The target was a polymerase beta nucleotidyltransferase domain-containing protein from Veillonella. The site addressed by the binder, a nanobody, combined a helical face of hydrophobic and acidic residues with nearby strands and loops.

Target sequence: MVKFNTSQKEITLEEIQNITTPLFKKYGFKSAYLFGYYASNTTIIDIDIEFMVEDSDKTEELDMLDWYDMIDDFEHTLQLPCQITDIDILKSDNHNYLKKKYYDKSILIYKEN

Starting nanobody: EVQLVESGGGLVQPGRSLTLSCAASGFTVSDEVMGWYRQAPGKQRELVAAIDGDKTRYIDSVRGRFTISRDNAKNSIYLQMNSLRPEDTALYYCARLPQPMSSSPLDPYWGQGTQVTVSS

In silico complex, binder last:
């Protein structure tokens, strides 16, 4: 597996939240959570920043190519690699390890008002 | 075992063309969202082209010059790059892009990359 980002850039939770709040608002998500290694550990820089989002009617209209264009927009704004996953994945009966990983170690970073 | 093997990179003069190839094994490319990323030194990676079924998408700086395509019989995707410019210099990666409702992994799966250098 080839790692794209070899930068040792450190980023804080506050910085992630400040940078991404306008993006979550721009696309129209209802909420967003930070999870995985970045939620648990501020020094892991070789792993994509992992967000979990709650869709709105607007964001449900994004097709898969729109979704990856959005991730690219986040990555260029953050200058760090990231992934964005639909929170509805936690409703799948076949993903118990994902429920444990995300449910126990997530931080709310954006909620629409 | 999932594998993505890129080829076709090289050193070329501005204005020339290259075709990048990506041979996939361990999965069927027509079932997935596939893409080409590139990363130049000191720059953030960018998704230059993607294909999902019959739909394609390009970033503005390559639109009209690059074409992504898929050959289902060879389980491969390609990137035809025309009118190459020095700013296209980068390491190009073939990628399988995860779908939001798929299981693990959450990260895209990447090939090892093929270098494209555009220089006079």

Every structure and outcome described here was computed rather than measured. Numbering runs sequentially along each chain, not by an antibody scheme, and residues belong to the nanobody unless marked as the target's. Each mutant was compared with the baseline, the best design up to that point.

## Mutant 1

Ala50Leu had a positive predicted effect. In CDR2, alanine had only grazed target Leu65, whereas leucine rested against both Leu65 and Tyr68 of the target helix. The larger side chain probably filled space over this hydrophobic patch, and it was carried forward.

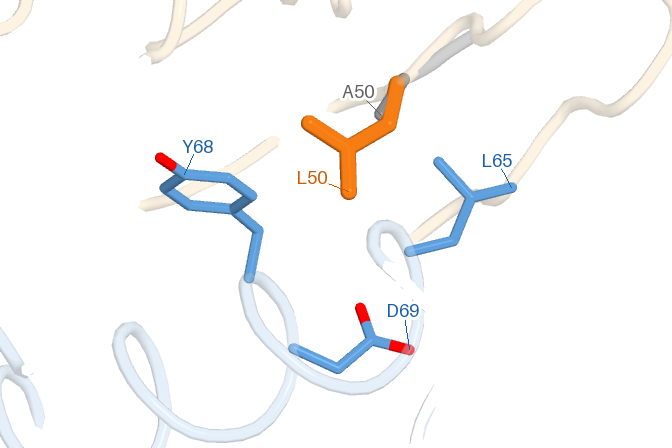
Ala50Leu beside target Leu65, Tyr68 and Asp69, with the old side chain gray, the new one orange and target residues blue. Each close-up shows one of several predicted models, with close polar atoms joined by dashes; a bond that most other predictions lack is treated as absent in the text.

## Mutant 2

Met101Arg + Ser104Phe, in CDR3, was predicted to bind better and became the baseline. Methionine had lacked a steady partner, while arginine formed salt bridges with target Asp55 and Asp86 and hydrogen bonds to the target backbone. Position 104 exchanged a glancing contact with target His95 for packing against target Leu98. Either charge pairing or hydrophobic burial could have supplied the gain.

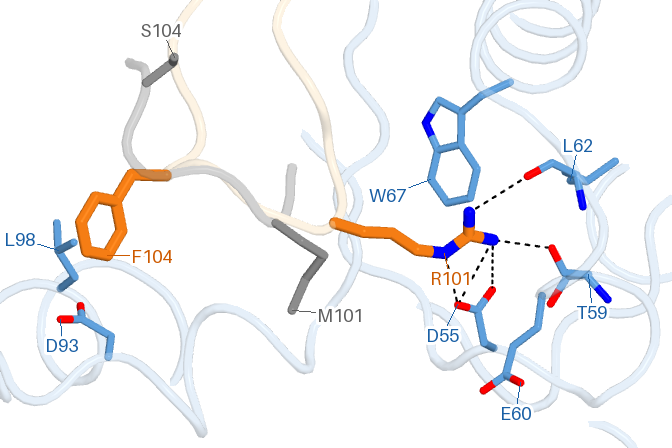
Met101Arg + Ser104Phe with target residues including Asp55, Trp67 and Leu98.

## Mutant 3

Ile59Asp + Arg101Asn was superior by the score, and both substitutions were kept. Asn101 gave up arginine's salt bridges and lay against target Asp88, while Asp59 in CDR2 brought a like charge near target Asp72. Neither local change explained the gain. Phe104, however, moved from target Leu98 to target Phe35, Met52 and Thr85, possibly a better seat for its ring.

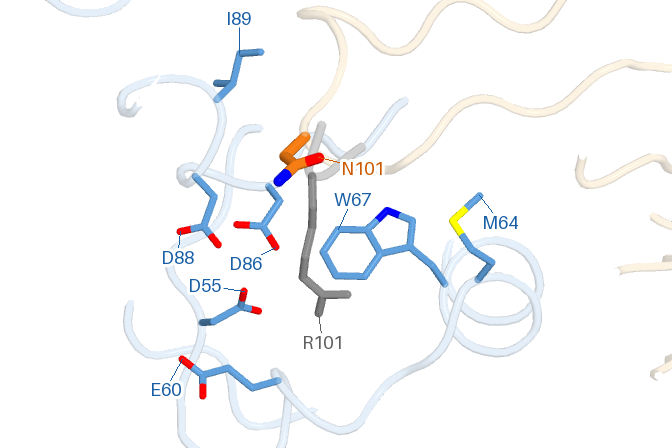
Arg101Asn with target residues including Asp55, Asp86 and Asp88.

## Mutant 4

Pro98Gly + Pro105Gly had a strongly negative predicted effect. Pro98 had made a backbone hydrogen bond to target Tyr68, and Pro105 had leaned on target Glu50. The glycines scarcely reached the target, and Pro100 lost its backbone bond to target Asp86. Proline restricts a backbone and glycine frees it, so CDR3 may have become too flexible.

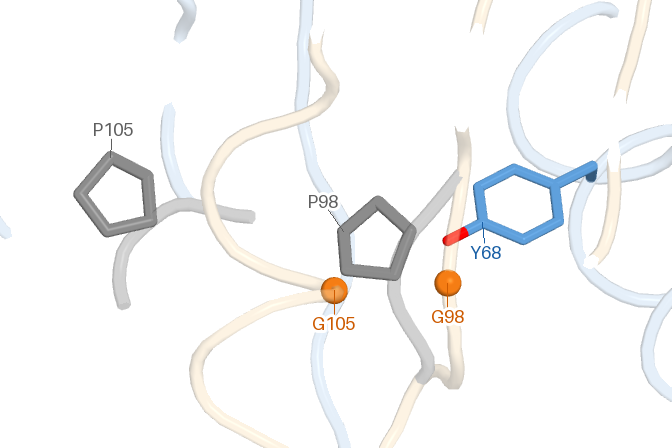
Pro98Gly + Pro105Gly near target Tyr68, with the old binder laid onto the new pose.

## Mutant 5

Asp52His + Pro100Gly was predicted to bind far worse. His52 in CDR2 stayed against target Leu65 and added a hydrogen bond to target Asp63. Gly100, though, lost proline's packing on target Met64 and Trp67 and its backbone bond to target Asp86, and the pose shifted. Loss of this CDR3 anchor was a plausible cause, although it was not tested alone.

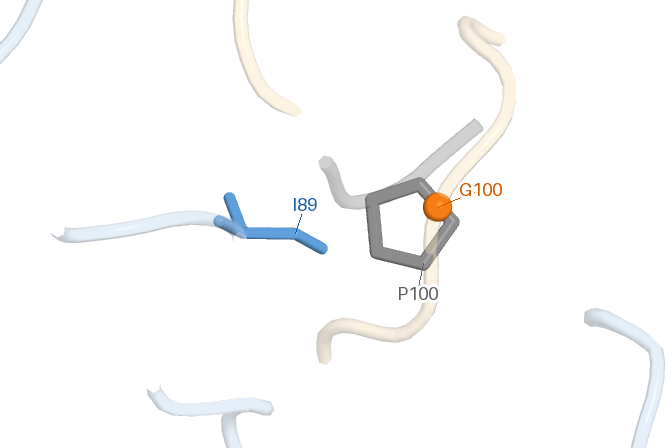
Pro100Gly near target Ile89, with the old binder superimposed on the new pose.

## Mutant 6

Pro98Gly alone was far inferior by the score. The backbone bond to target Tyr68 survived, but Asn101, Pro105 and Leu106 each lost a contact farther along CDR3. This suggested that the proline mattered by shaping the loop.

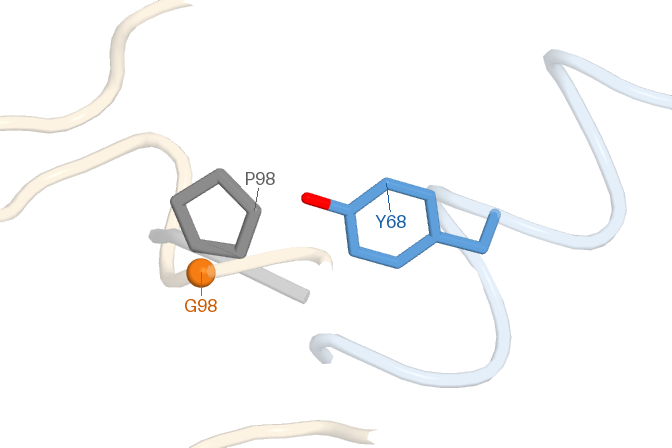
Pro98Gly beside target Tyr68.

## Mutant 7

For Ser103Gly, the predicted effect was strongly negative. The backbone of Ser103 had hydrogen-bonded to target Thr85, whereas glycine only brushed target Ile89 and His95. Glycine offers the same backbone groups, so serine probably helped hold this part of CDR3 in a bonding conformation.

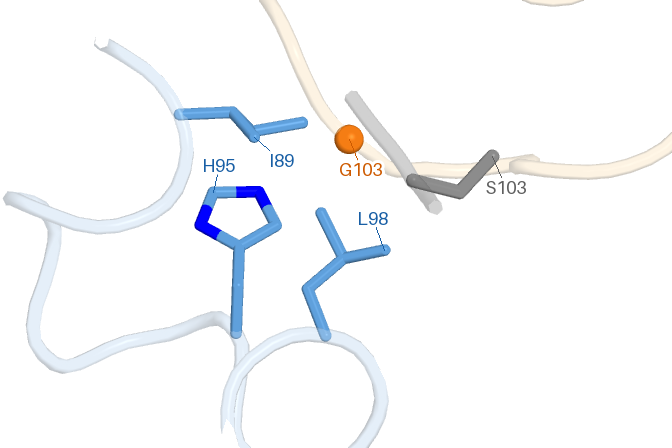
Ser103Gly with target Ile89, His95 and Leu98.

## Mutant 8

Val33Glu was predicted to bind much worse. Valine in CDR1 had packed against target Met64, and the mutant could not be placed on the target with confidence. A carboxylate was presumably ill suited to a hydrophobic contact on an already acidic surface.

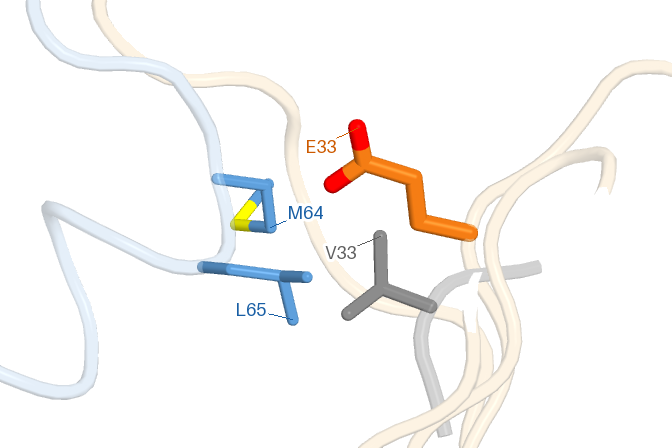
Val33Glu with target Met64 and Leu65.

## Mutant 9

Pro98Leu was markedly inferior by the score. Leucine kept the backbone bond to target Tyr68, yet Asn101 left target Asp88, and framework residues Gln39 and Gln44 lost contacts too. Since both glycine and leucine fared badly, the likely requirement was proline's ring rather than side-chain bulk.

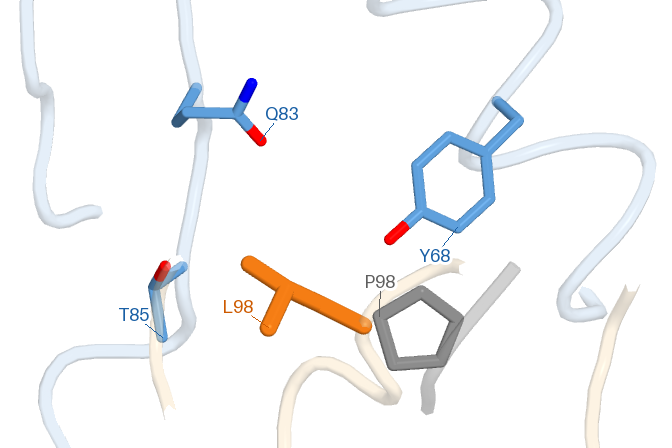
Pro98Leu with target Tyr68, Gln83 and Thr85.

## Mutant 10

Leu97Thr + Pro98Val had a large negative predicted effect. Both original CDR3 residues had engaged target Tyr68, one by packing and one through its backbone. No reliable pose emerged, so the new contacts were unknown, but two adjacent beta-branched residues may have distorted the loop.

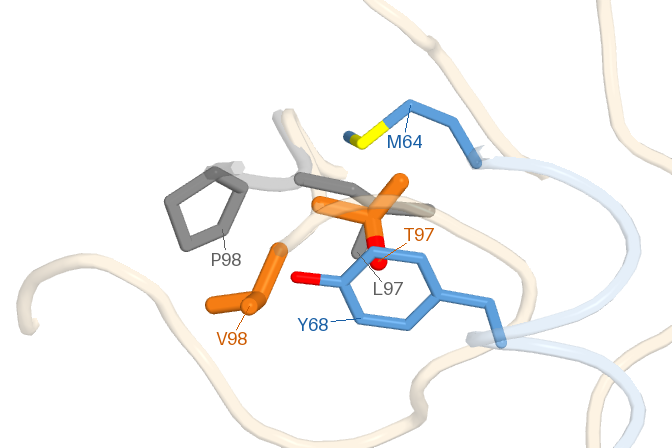
Leu97Thr + Pro98Val near target Met64 and Tyr68, with the mutant laid onto the earlier design's pose.

## Mutant 11

With Val33Ile + Ser103Thr, the nanobody was predicted to bind far worse. Ile33 retained target Met64 and also reached target Tyr68. Thr103 lost the backbone bond to target Thr85, and Phe104 slipped off target Phe35. The resemblance to Ser103Gly pointed toward position 103, without excluding a cost from isoleucine.

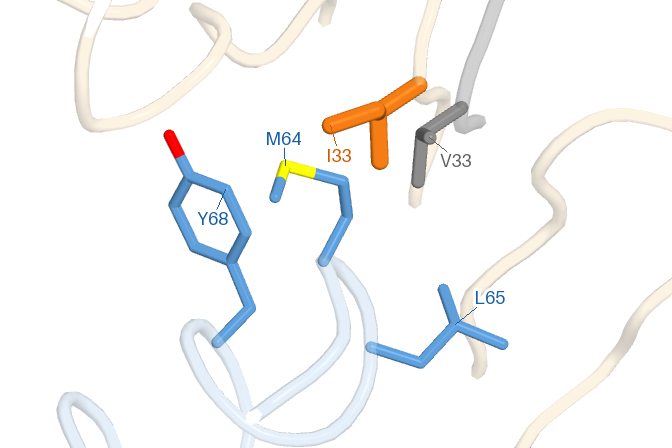
Val33Ile with target Met64, Leu65 and Tyr68.

## Mutant 12

Val33Met + Leu50Trp proved far inferior by the score. Met33 spread from target Met64 onto target Leu65 and Tyr68, while Trp50 left target Leu65 and hydrogen-bonded to target Asp69. Meanwhile, Gln44 and Arg45 lost packing on target Glu75, and Leu47 lost its backbone bond to target Asp72. The added bulk may have levered the framework away from the helix.

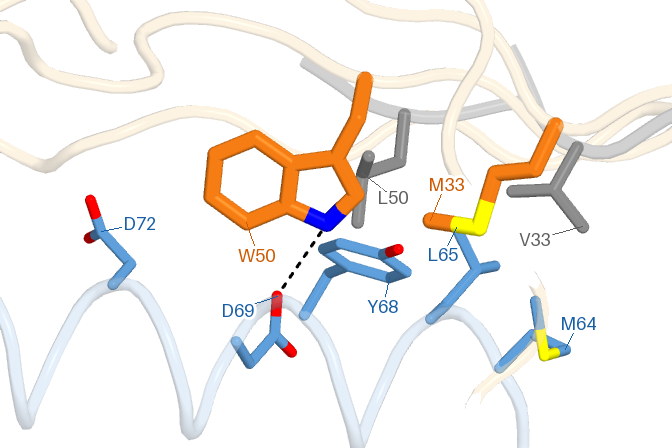
Val33Met + Leu50Trp with target Met64, Leu65, Tyr68, Asp69 and Asp72.

## Mutant 13

The predicted effect of Val33Ala + Leu106Asp was strongly negative. Alanine still touched target Met64. Leu106 in CDR3 had nestled against target Tyr68, Gln83 and Ile84, with a backbone bond to target Thr85, but aspartate kept only a marginal contact with target Gln83. The cost of burying a charge there was a likely contributor.

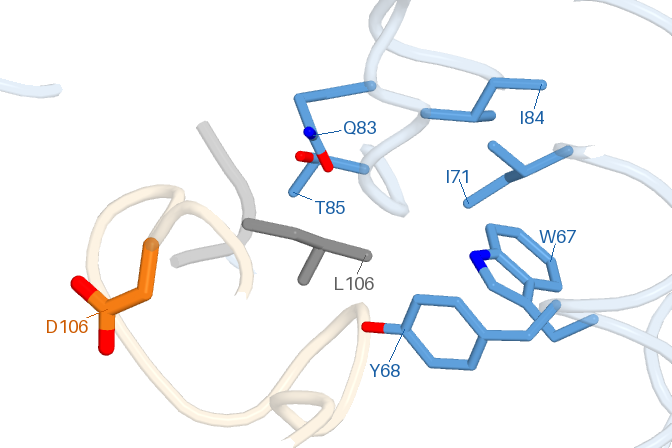
Leu106Asp with target residues including Tyr68, Gln83, Ile84 and Thr85.

## Mutant 14

Arg57Lys + Pro100Ala was predicted to bind worse. Arginine's broad charged group in CDR2 had formed salt bridges to both target Asp66 and Asp69, whereas lysine kept only the first. Ala100 lost proline's close packing and its backbone bond to target Asp86. Either loss could have accounted for the decline.

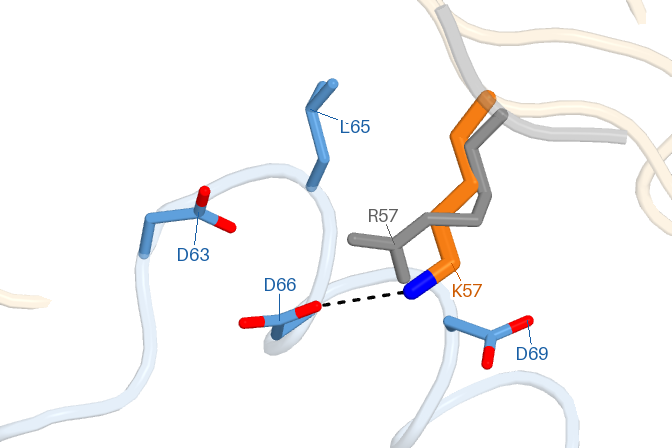
Arg57Lys with target Asp63, Leu65, Asp66 and Asp69.

## Mutant 15

Asn101Tyr + Ser102Trp was greatly inferior by the score. Tyr101 traded target Asp88 for a hydrogen bond to target Asp55 and packing on target Asp86. Ser102 had skimmed target Ile89, and tryptophan found no stable partner. Pro100 lost its backbone bond and Phe104 left target Phe35 and Met52, suggesting that one or both large rings rearranged CDR3.

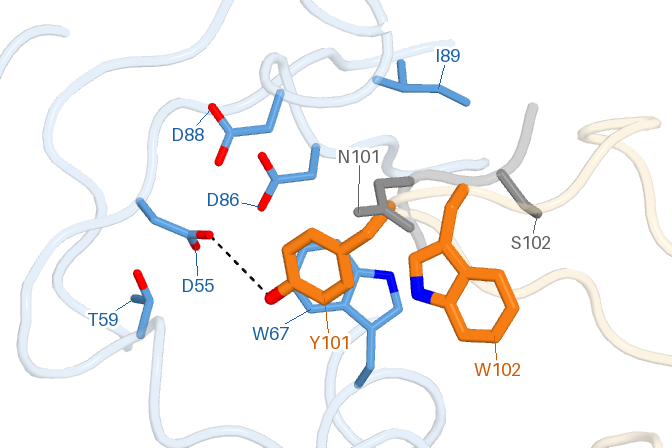
Asn101Tyr + Ser102Trp with target residues including Asp55, Asp86, Asp88 and Ile89.

## Mutant 16

Leu50Ile + Pro98Leu had a negative predicted effect. Ile50 still covered target Leu65 and Tyr68, and Leu98 preserved the backbone bond to that tyrosine. However, Leu106 left target Ile84 and switched its backbone bond from target Thr85 to target Gln83, again consistent with a reshaped loop. The contacts did not clearly explain why the penalty was milder than for Pro98Leu alone.

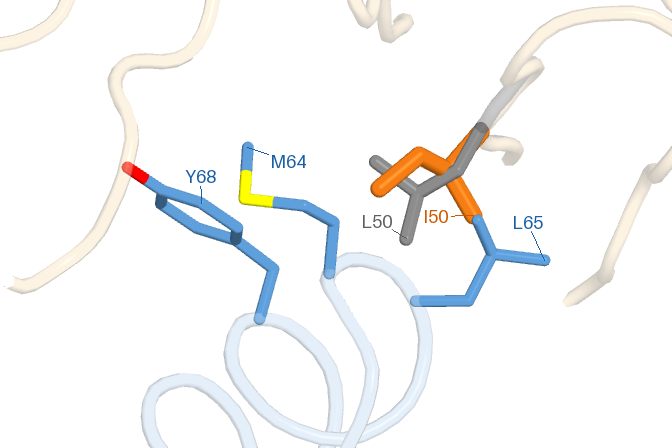
Leu50Ile with target Met64, Leu65 and Tyr68.

## What the predictions favored

The best design was mutant 3, which carried Ala50Leu + Ile59Asp + Met101Asn + Ser104Phe relative to the starting nanobody and was predicted to bind far better than it.

Final nanobody: EVQLVESGGGLVQPGRSLTLSCAASGFTVSDEVMGWYRQAPGKQRELVALIDGDKTRYDDSVRGRFTISRDNAKNSIYLQMNSLRPEDTALYYCARLPQPNSSFPLDPYWGQGTQVTVSS

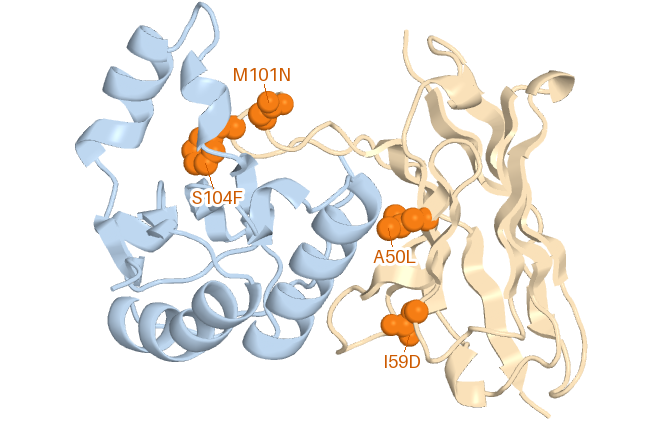
The final complex, with the target pale blue, the binder pale orange and side chains that differ from the start as orange spheres.

Over target Met64, Leu65 and Tyr68, the predictions favored medium-sized hydrophobic side chains: Val33, Leu50, Leu97 and Leu106. Leu50 was the only gain isolated by a single substitution. Around this patch, Arg45, Lys55 and Arg57 paired with target carboxylates, while framework Gln39, Tyr93 and Trp110 gathered around target Phe4.

In CDR3, the predictions favored a constrained loop containing Pro98 and Pro100, with backbone bonds from Pro100, Ser103 and Leu106 to the target strand at Thr85 and Asp86. A compact, polar Asn101 accompanied an aromatic Phe104 seated against target Phe35 and Met52.

The clearest changes to avoid were replacing Pro98, placing glycine at 103 and putting an acidic residue at 33. Paired substitutions also argued against replacing Pro100, introducing aspartate at 106, and adding bulk at 33 and 50 or at 101 and 102. New local contacts often came at the expense of others and did not by themselves improve predicted binding.